# Nanobody replacements against a RelE/ParE family toxin

The starting design was a 116-residue nanobody (VHH) that sat on a mostly helical face of its target, a type II toxin-antitoxin system RelE/ParE family toxin from Frigoriflavimonas asaccharolytica. All structures and binding effects here were computed, not measured.

Target sequence: MVGKITFTSRFIQQLDYLQQALYQEKYFSSIENVDVYIDKIYDYIEENIEKPTVRKNNQAKFKKHGKKYLKYKANQRTTWYIFFDDKDGKFLVNYIINNHSHTFSELL

Starting binder: QVQLQESGGGLVQPGGSLRLSCAASGDTVSNYVAGWYRQSPGKQRELVATIRRGGRTIHVYSVKGRFTISRENAKNAWYLQMNSLKPEDTGVYYCHAVAPGVPPSWGQGTQVTVSS

Modelled complex:
């Protein structure tokens, strides 16, 4: 387990909203598949946030959400951008958005 | 329809510990994303910790390492173990349960006071 990864209540709330949107939009056949989808986002964060390939956030629009981000390609069309800050080996994950999901953008 | 009741609050000195319990009835707790919120005087109710249906626990940064959420399906209950308590942890703690397509269920709250 990557130690010292924490989440803001905003980030957790965004994932809860995503879960509701996925169920309402019927992207998956069951709630179990939606739960797996959300848990894979958490898994990706835990597996990748310490890697040297994390990216510096140069987007002025999103800079308030964190100085670095992870890029998680969930499928061929959907990429998640997960924003965070780090200090002294500790990570605070604050914000998530995808590249073109209208439904997710409306929740933000 | 799940009904929730908290217990285990009280007065404790800084650095002390408390264990909050949420007893659920009317439905099976494993069907829910379960959690704890707290409300300090003059503030909005805020998330403290959640446990997802698959068992993943998530704690907000202000309590990570001090508080631990857990679930006991055999007793249809979940808990918040609160260690190294600080005065800023003072507030009313609410248990909370959510399932897709169902309005959230809330407990009535239990007071936690951390004071010398």
């Amino acid at each position: 387990m990557v130690g010292k990864i924490t989440f803001t209540s905003r980030f957790i709330q965004q994932l809860d909203y995503l879960q509701q949107a996925l169920y309402q939009e019927k992207y998956f056949s069951s709630i179990e598949n939606v739960d797996v989808y959300i848990d894979k986002i958490y898994d990706y964060i835990e597996e990748n946030i310490e890697k040297p390939t994390v990216r510096k956030n140069n987007q002025a629009k999103f800079k308030k959400h964190g100085k670095k981000y992870l890029k998680y390609k969930a499928n061929q069309r959907t990429t998640w951008y997960i924003f965070f800050d780090d200090k002294d080996g500790k990570f605070l994950v604050n914000y998530i958005i995808n590249n073109h999901s209208h439904t997710f953008s409306e929740l933000l | 329809q799940v009904q929730l009741q908290e217990s285990g609050g009280g007065l404790v000195q800084p650095g002390g510990s408390l264990r909050l319990s949420c007893a659920a009835s009317g439905d099976t707790v494993s069907n829910y994303v379960a959690g704890w919120y707290r409300q300090s005087p003059g503030k909005q109710r805020e998330l403290v910790a959640t446990i997802r249906r698959g068992g993943r626990t998530i704690h907000v940064y202000s309590v990570k390492g001090r508080f631990t959420i857990s679930r006991e399906n055999a007793k249809n209950a979940w808990y918040l173990q609160m260690n190294s308590l600080k005065p800023e942890d003072t507030g009313v703690y609410y248990c909370h349960a959510v399932a897709p397509g169902v309005p959230p269920s809330w407990g009535q709250g239990t007071q936690v006071t951390v004071s010398s």

Numbering runs sequentially along each chain and follows no antibody scheme. The binder's CDR2 loop faced an acidic stretch, where Arg52, Arg53 and Arg56 shared salt bridges to target Asp35, Asp39, Asp43 and Glu46. In the framework, Leu47 rested on target Ile12, and Tyr61 paired backbone to backbone with target Phe7. Pro100 of CDR3 lay against target Tyr23 and Ile31.

## Round 1: Arg52→Tyr

With Arg52→Tyr, the binder was predicted to outperform the starting design. Arginine had formed salt bridges with target Asp35 and Asp39 and a hydrogen bond with Gln19. Tyrosine instead hydrogen-bonded to target Asp16 and Tyr42 and packed against Gln19, Ile38 and Tyr42. Binder Leu47 also gained a backbone hydrogen bond to target Ser9, and binder Ile58 reached target Phe7. A ring with a polar tip apparently suited this partly hydrophobic site, and the replacement was kept.

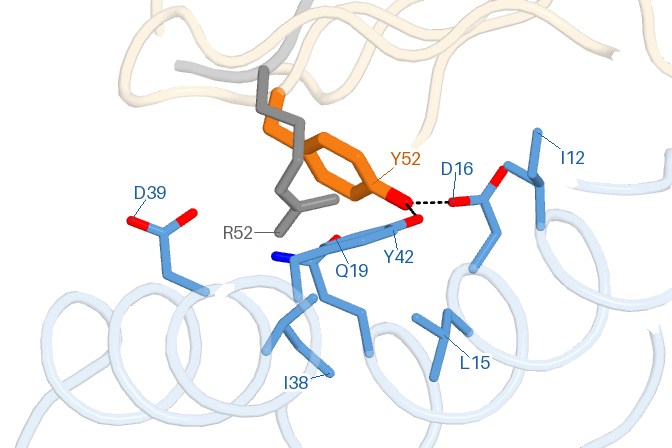
Arg52→Tyr, with the old side chain gray, the new one orange, and target residues including Asp16, Gln19 and Tyr42 blue. Only one of the repeated predictions is pictured each time, with dashes for its possible hydrogen bonds; the description keeps to bonds found in a majority of the models.

## Round 2: Tyr52→Phe

Given Tyr52→Phe, the complex was expected to be much less stable than the running best, and the binder could not be placed reliably. Phenylalanine keeps the ring but lacks the hydroxyl, suggesting that the hydrogen bonds to target Asp16 and Tyr42 mattered.

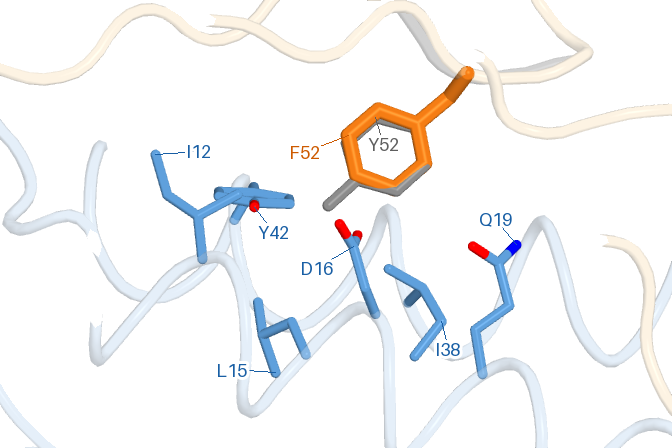
Tyr52→Phe laid onto the earlier pose, near target Asp16, Gln19 and Tyr42.

## Round 3: Tyr52→Gln + Arg53→Tyr

Tyr52→Gln + Arg53→Tyr was flagged in prediction as probably far looser than the running best. No dependable binding arrangement emerged. The pair removed both the ring against target Tyr42 and the charge facing target Asp35, so neither replacement could be blamed alone.

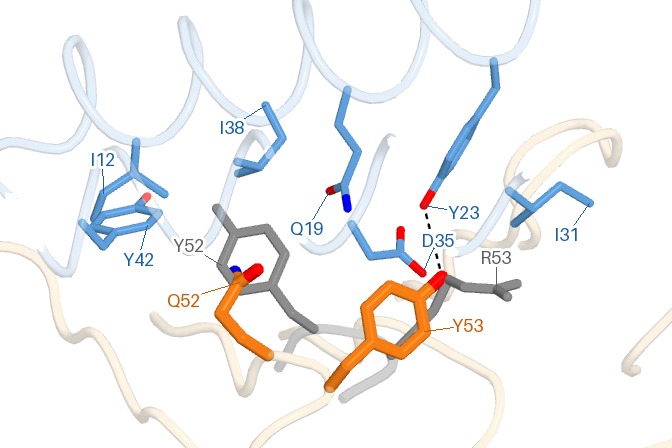
Tyr52→Gln + Arg53→Tyr, with target Ile31, Asp35 and Tyr42.

## Round 4: Arg53→Ile

In brief, the prediction for Arg53→Ile was much worse. Arginine had lain against target Ile31 and formed a salt bridge with Asp35, whereas the variant's position was uncertain. A short, branched hydrocarbon cannot pair with a carboxylate, which may explain the loss.

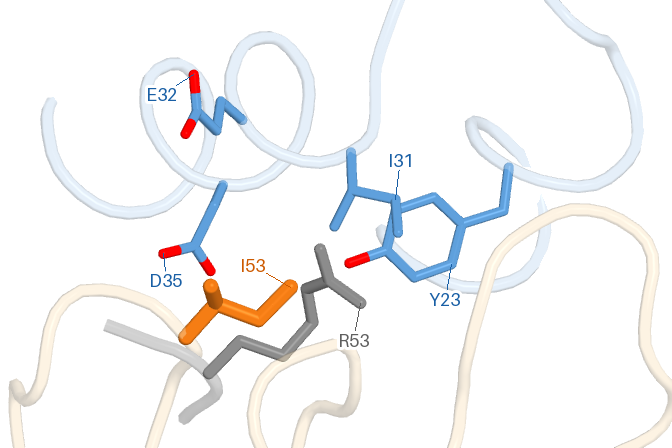
Arg53→Ile, with target Ile31, Glu32 and Asp35.

## Round 5: Gly54→Val

As a result of Gly54→Val, predicted affinity increased. Glycine had made no lasting contact, while valine packed against target Asp35 and Asp39. It probably helped by filling space beside the helix, and may also have stiffened CDR2. Val54 joined Tyr52 in the running best.

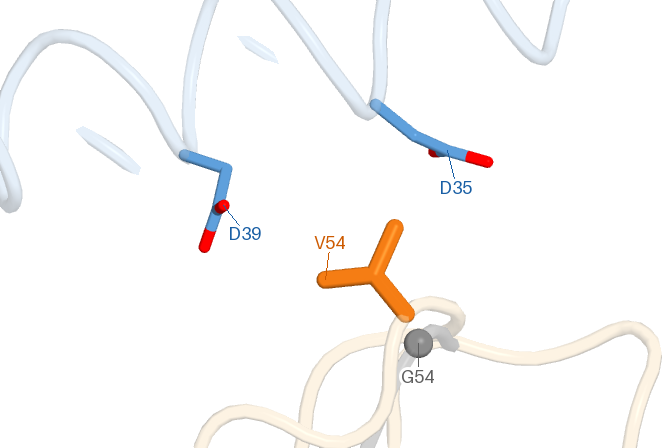
Gly54→Val, with target Asp35 and Asp39.

## Round 6: His96→Ser + Pro100→Thr

With His96→Ser + Pro100→Thr, the modelled binder fell far short of the running best. Neither residue at position 96 consistently touched the target. Thr100 kept proline's contact with target Tyr23 but lost Ile31. Binder Leu47 also lost its bond to target Ser9, and binder Tyr52 left target Gln19. Losing proline's shape may have mattered, though an indirect effect of Ser96 remained possible.

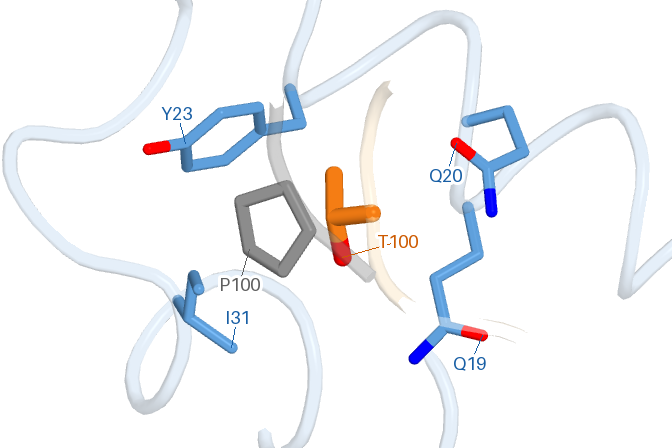
Pro100→Thr, with target Tyr23 and Ile31.

## Round 7: Arg56→Tyr + Pro104→Phe

Once the binder acquired Arg56→Tyr + Pro104→Phe, the complex was predicted to be far less stable, with no trustworthy geometry. Binder Arg56 had bridged to target Asp39, Asp43 and Glu46, while binder Pro104 only grazed target Gln20. Removing the positive charge was a plausible cause, but it was never tested separately.

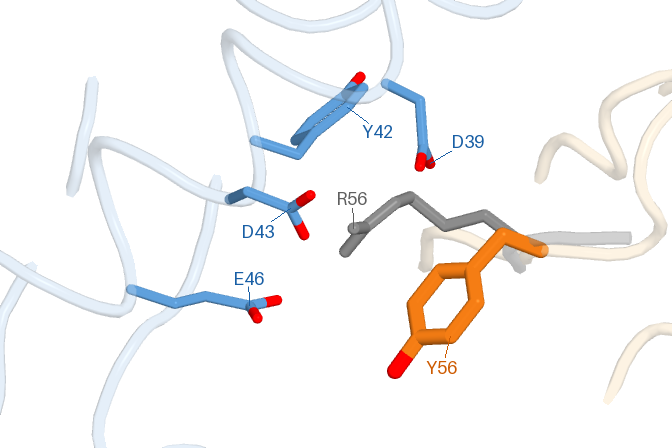
Arg56→Tyr laid onto the earlier pose, near target Asp39, Tyr42, Asp43 and Glu46.

## Round 8: Thr50→Asp + Pro100→Ala

Thr50→Asp + Pro100→Ala came out as probably much looser in the computation, which left its placement unresolved. Threonine had brushed target Ile12 and Asp16, so aspartate may have brought like charges together. Alanine also offered less surface to target Tyr23 and Ile31. Either could have contributed.

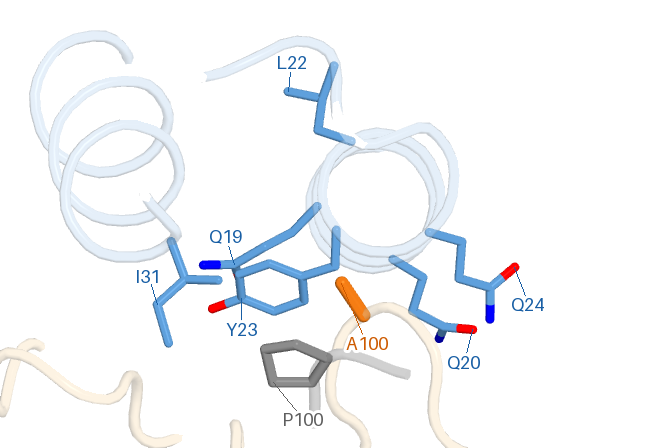
Pro100→Ala laid onto the earlier pose, near target Tyr23 and Ile31.

## Round 9: Tyr52→Trp + Pro104→Tyr

The computed verdict on Tyr52→Trp + Pro104→Tyr was far worse. Tryptophan added bulk and removed the hydroxyl that had bonded to target Asp16 and Tyr42, while Tyr104 put a large ring where proline had skimmed target Gln20. Without a reliable structure or separate variants, the cause stayed open.

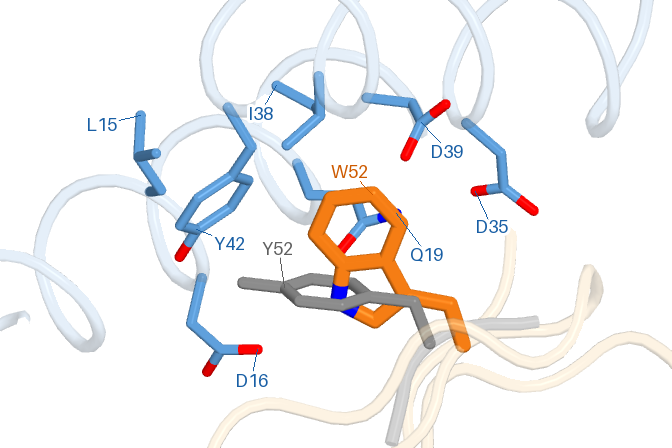
Tyr52→Trp, with target Asp16, Gln19, Ile38 and Tyr42.

## Round 10: Arg53→Leu

Following Arg53→Leu, predicted affinity dropped sharply, and no convincing complex was found. Like isoleucine, leucine could in principle pack on target Ile31 but could not replace the salt bridge to target Asp35. This again pointed to a need for arginine's charge or reach.

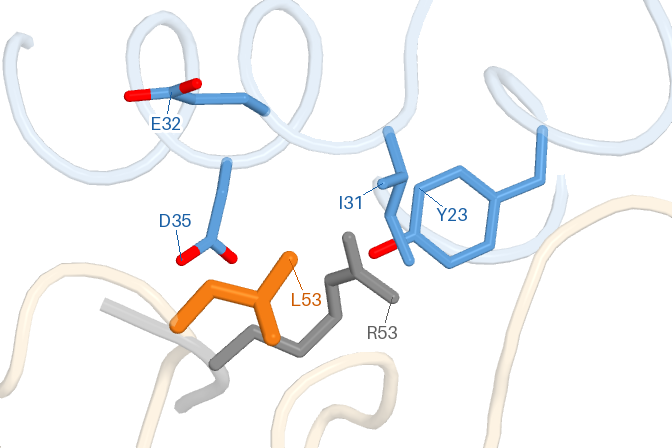
Arg53→Leu, with target Ile31, Glu32 and Asp35.

## Round 11: Ile58→Phe

Carrying Ile58→Phe, the binder was predicted to underperform the running best. Isoleucine had nestled among target Phe7, Ile12 and Tyr42. The variant sat differently, with its phenylalanine against target Asp16, Gln19 and Gln20. The ring was perhaps too large for the original hydrophobic site.

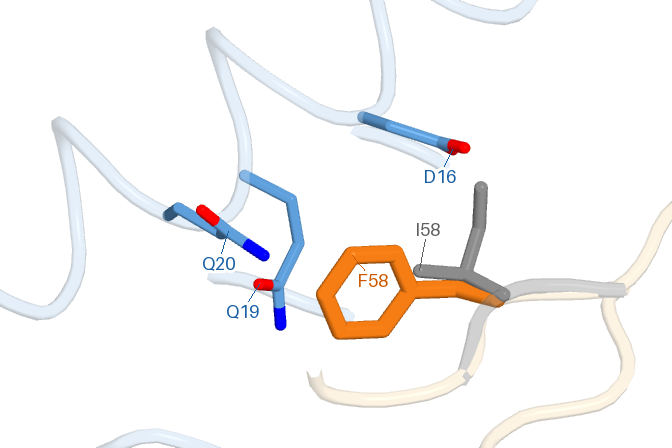
Ile58→Phe, with the old binder laid onto the new pose, near target Asp16, Gln19 and Gln20.

## Round 12: Tyr52→Phe

With Tyr52→Phe, now alongside Val54, the complex was again expected to be much less stable, and its arrangement was unclear. The added valine evidently did not compensate for losing tyrosine's hydrogen bonds to target Asp16 and Tyr42.

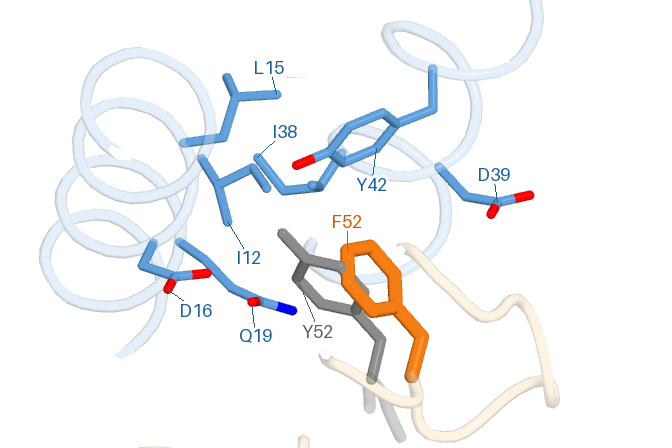
Tyr52→Phe, with target Asp16, Gln19 and Tyr42.

## Round 13: Thr50→Gln + Val98→Phe

Thr50→Gln + Val98→Phe was flagged in prediction as probably tighter than the running best. The longer glutamine hydrogen-bonded to target Asp16, which threonine had scarcely reached, while binder Tyr52 gave up its own bond to that residue. Valine had touched only target Gln20, whereas phenylalanine spread across Asp16, Gln19, Gln20 and Tyr23. Binder Pro104 also settled onto target Gln20. Both replacements plausibly improved coverage of this helix, and they were carried forward together.

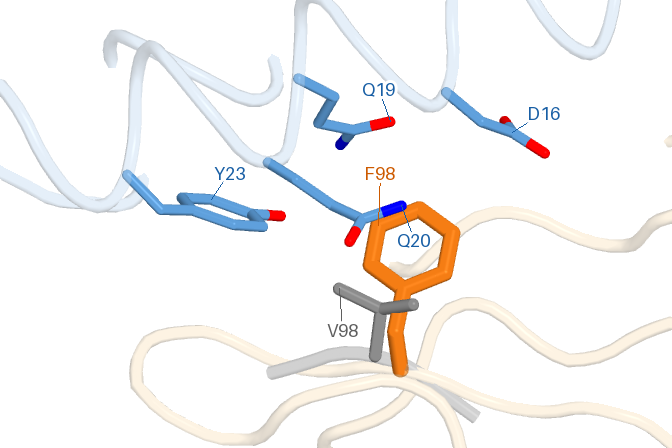
Val98→Phe, with target Asp16, Gln19, Gln20 and Tyr23.

## Round 14: Phe98→Gly

Put simply, Phe98→Gly was predicted to be much worse. Glycine kept none of the ring's packing along the helix. Binder Val54 gained contact with target Asp35, but binder Tyr37, Leu47 and Pro104 lost interactions with target Gln13, Ser9 and Gln20, respectively. The ring therefore seemed to support the wider interface.

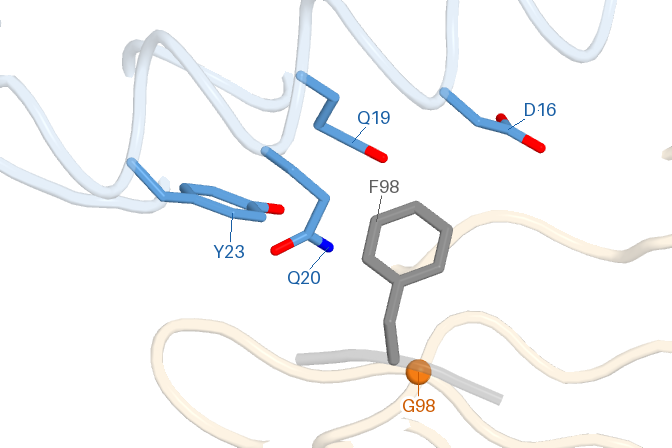
Phe98→Gly, with target Asp16, Gln19, Gln20 and Tyr23.

## Round 15: Pro104→Ala

After Pro104→Ala, predicted affinity roughly held. Proline's packing on target Gln20 dwindled to a glancing touch, suggesting that this contact contributed little. The running best kept Pro104.

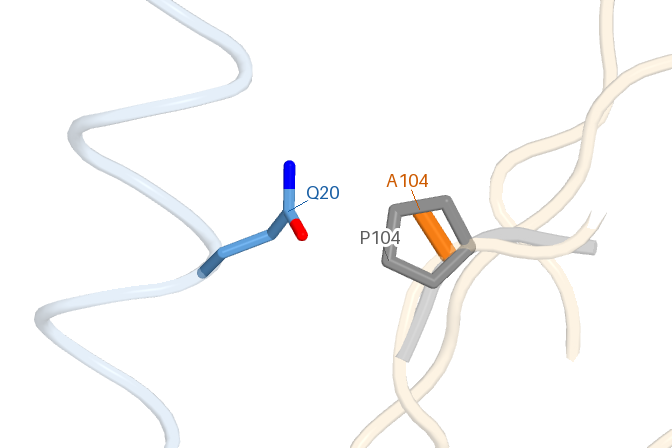
Pro104→Ala, with target Gln20.

## Round 16: Pro100→Ile

With Pro100→Ile, the modelled binder underperformed the running best. Like threonine earlier, isoleucine retained target Tyr23 but lost Ile31, although binder Val54 gained contact with target Asp35. Proline's compact ring and constrained backbone probably mattered more than hydrophobicity alone.

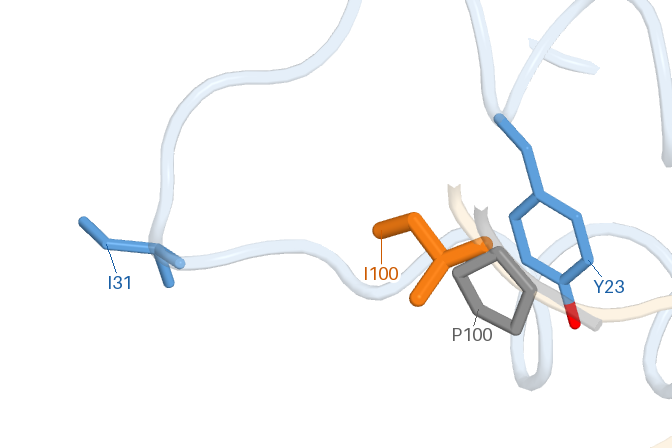
Pro100→Ile, with target Tyr23 and Ile31.

## Round 17: Tyr52→Ser

Given Tyr52→Ser, the complex was expected to be less stable. Serine lost both the hydrogen bond and the packing with target Tyr42, and binder Val54 came away from target Asp39. A hydroxyl seemed insufficient without the ring to hold it within reach.

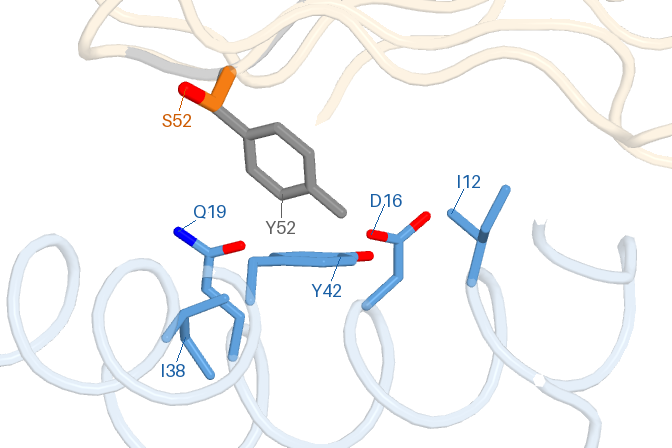
Tyr52→Ser, with target Asp16, Ile38 and Tyr42.

## Arg52→Tyr + Gly54→Val + Thr50→Gln + Val98→Phe

The best design overall came from round 13 and carried these four replacements. It was predicted to be far better than the start, with a confidently modelled interface.

Final binder: QVQLQESGGGLVQPGGSLRLSCAASGDTVSNYVAGWYRQSPGKQRELVAQIYRVGRTIHVYSVKGRFTISRENAKNAWYLQMNSLKPEDTGVYYCHAFAPGVPPSWGQGTQVTVSS

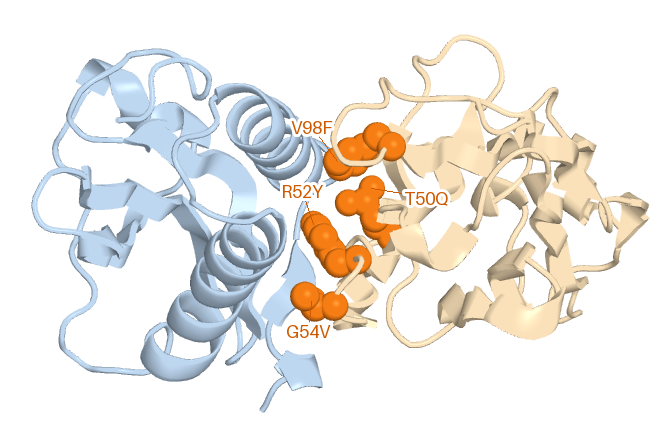
The whole final complex, with the target pale blue, the binder pale orange, and side chains that differ from the start as orange spheres.

## What the predictions favored

In CDR2, the predictions favored arginines at 53 and 56, facing target Asp35 and the Asp39, Asp43 and Glu46 cluster, respectively, although 56 was changed only in a pair. Binder position 52 preferred tyrosine, offering both ring and hydroxyl to target Tyr42. Branched aliphatic side chains suited binder positions 54 and 58.

Along the target helix from Asp16 to Tyr23, the favored binder combined a neutral hydrogen-bond donor at 50 with an aromatic ring at 98, and kept proline at 100. Its framework residues Tyr37, Leu47, Val60, Tyr61 and Lys64 contacted the target's N-terminal region but were never varied, and binder position 104 tolerated alanine.

The predictions argued against swapping the binder's Arg53 for a hydrocarbon, removing the hydroxyl or ring of Tyr52, enlarging Ile58 to an aromatic, stripping the side chain from Phe98, or replacing Pro100.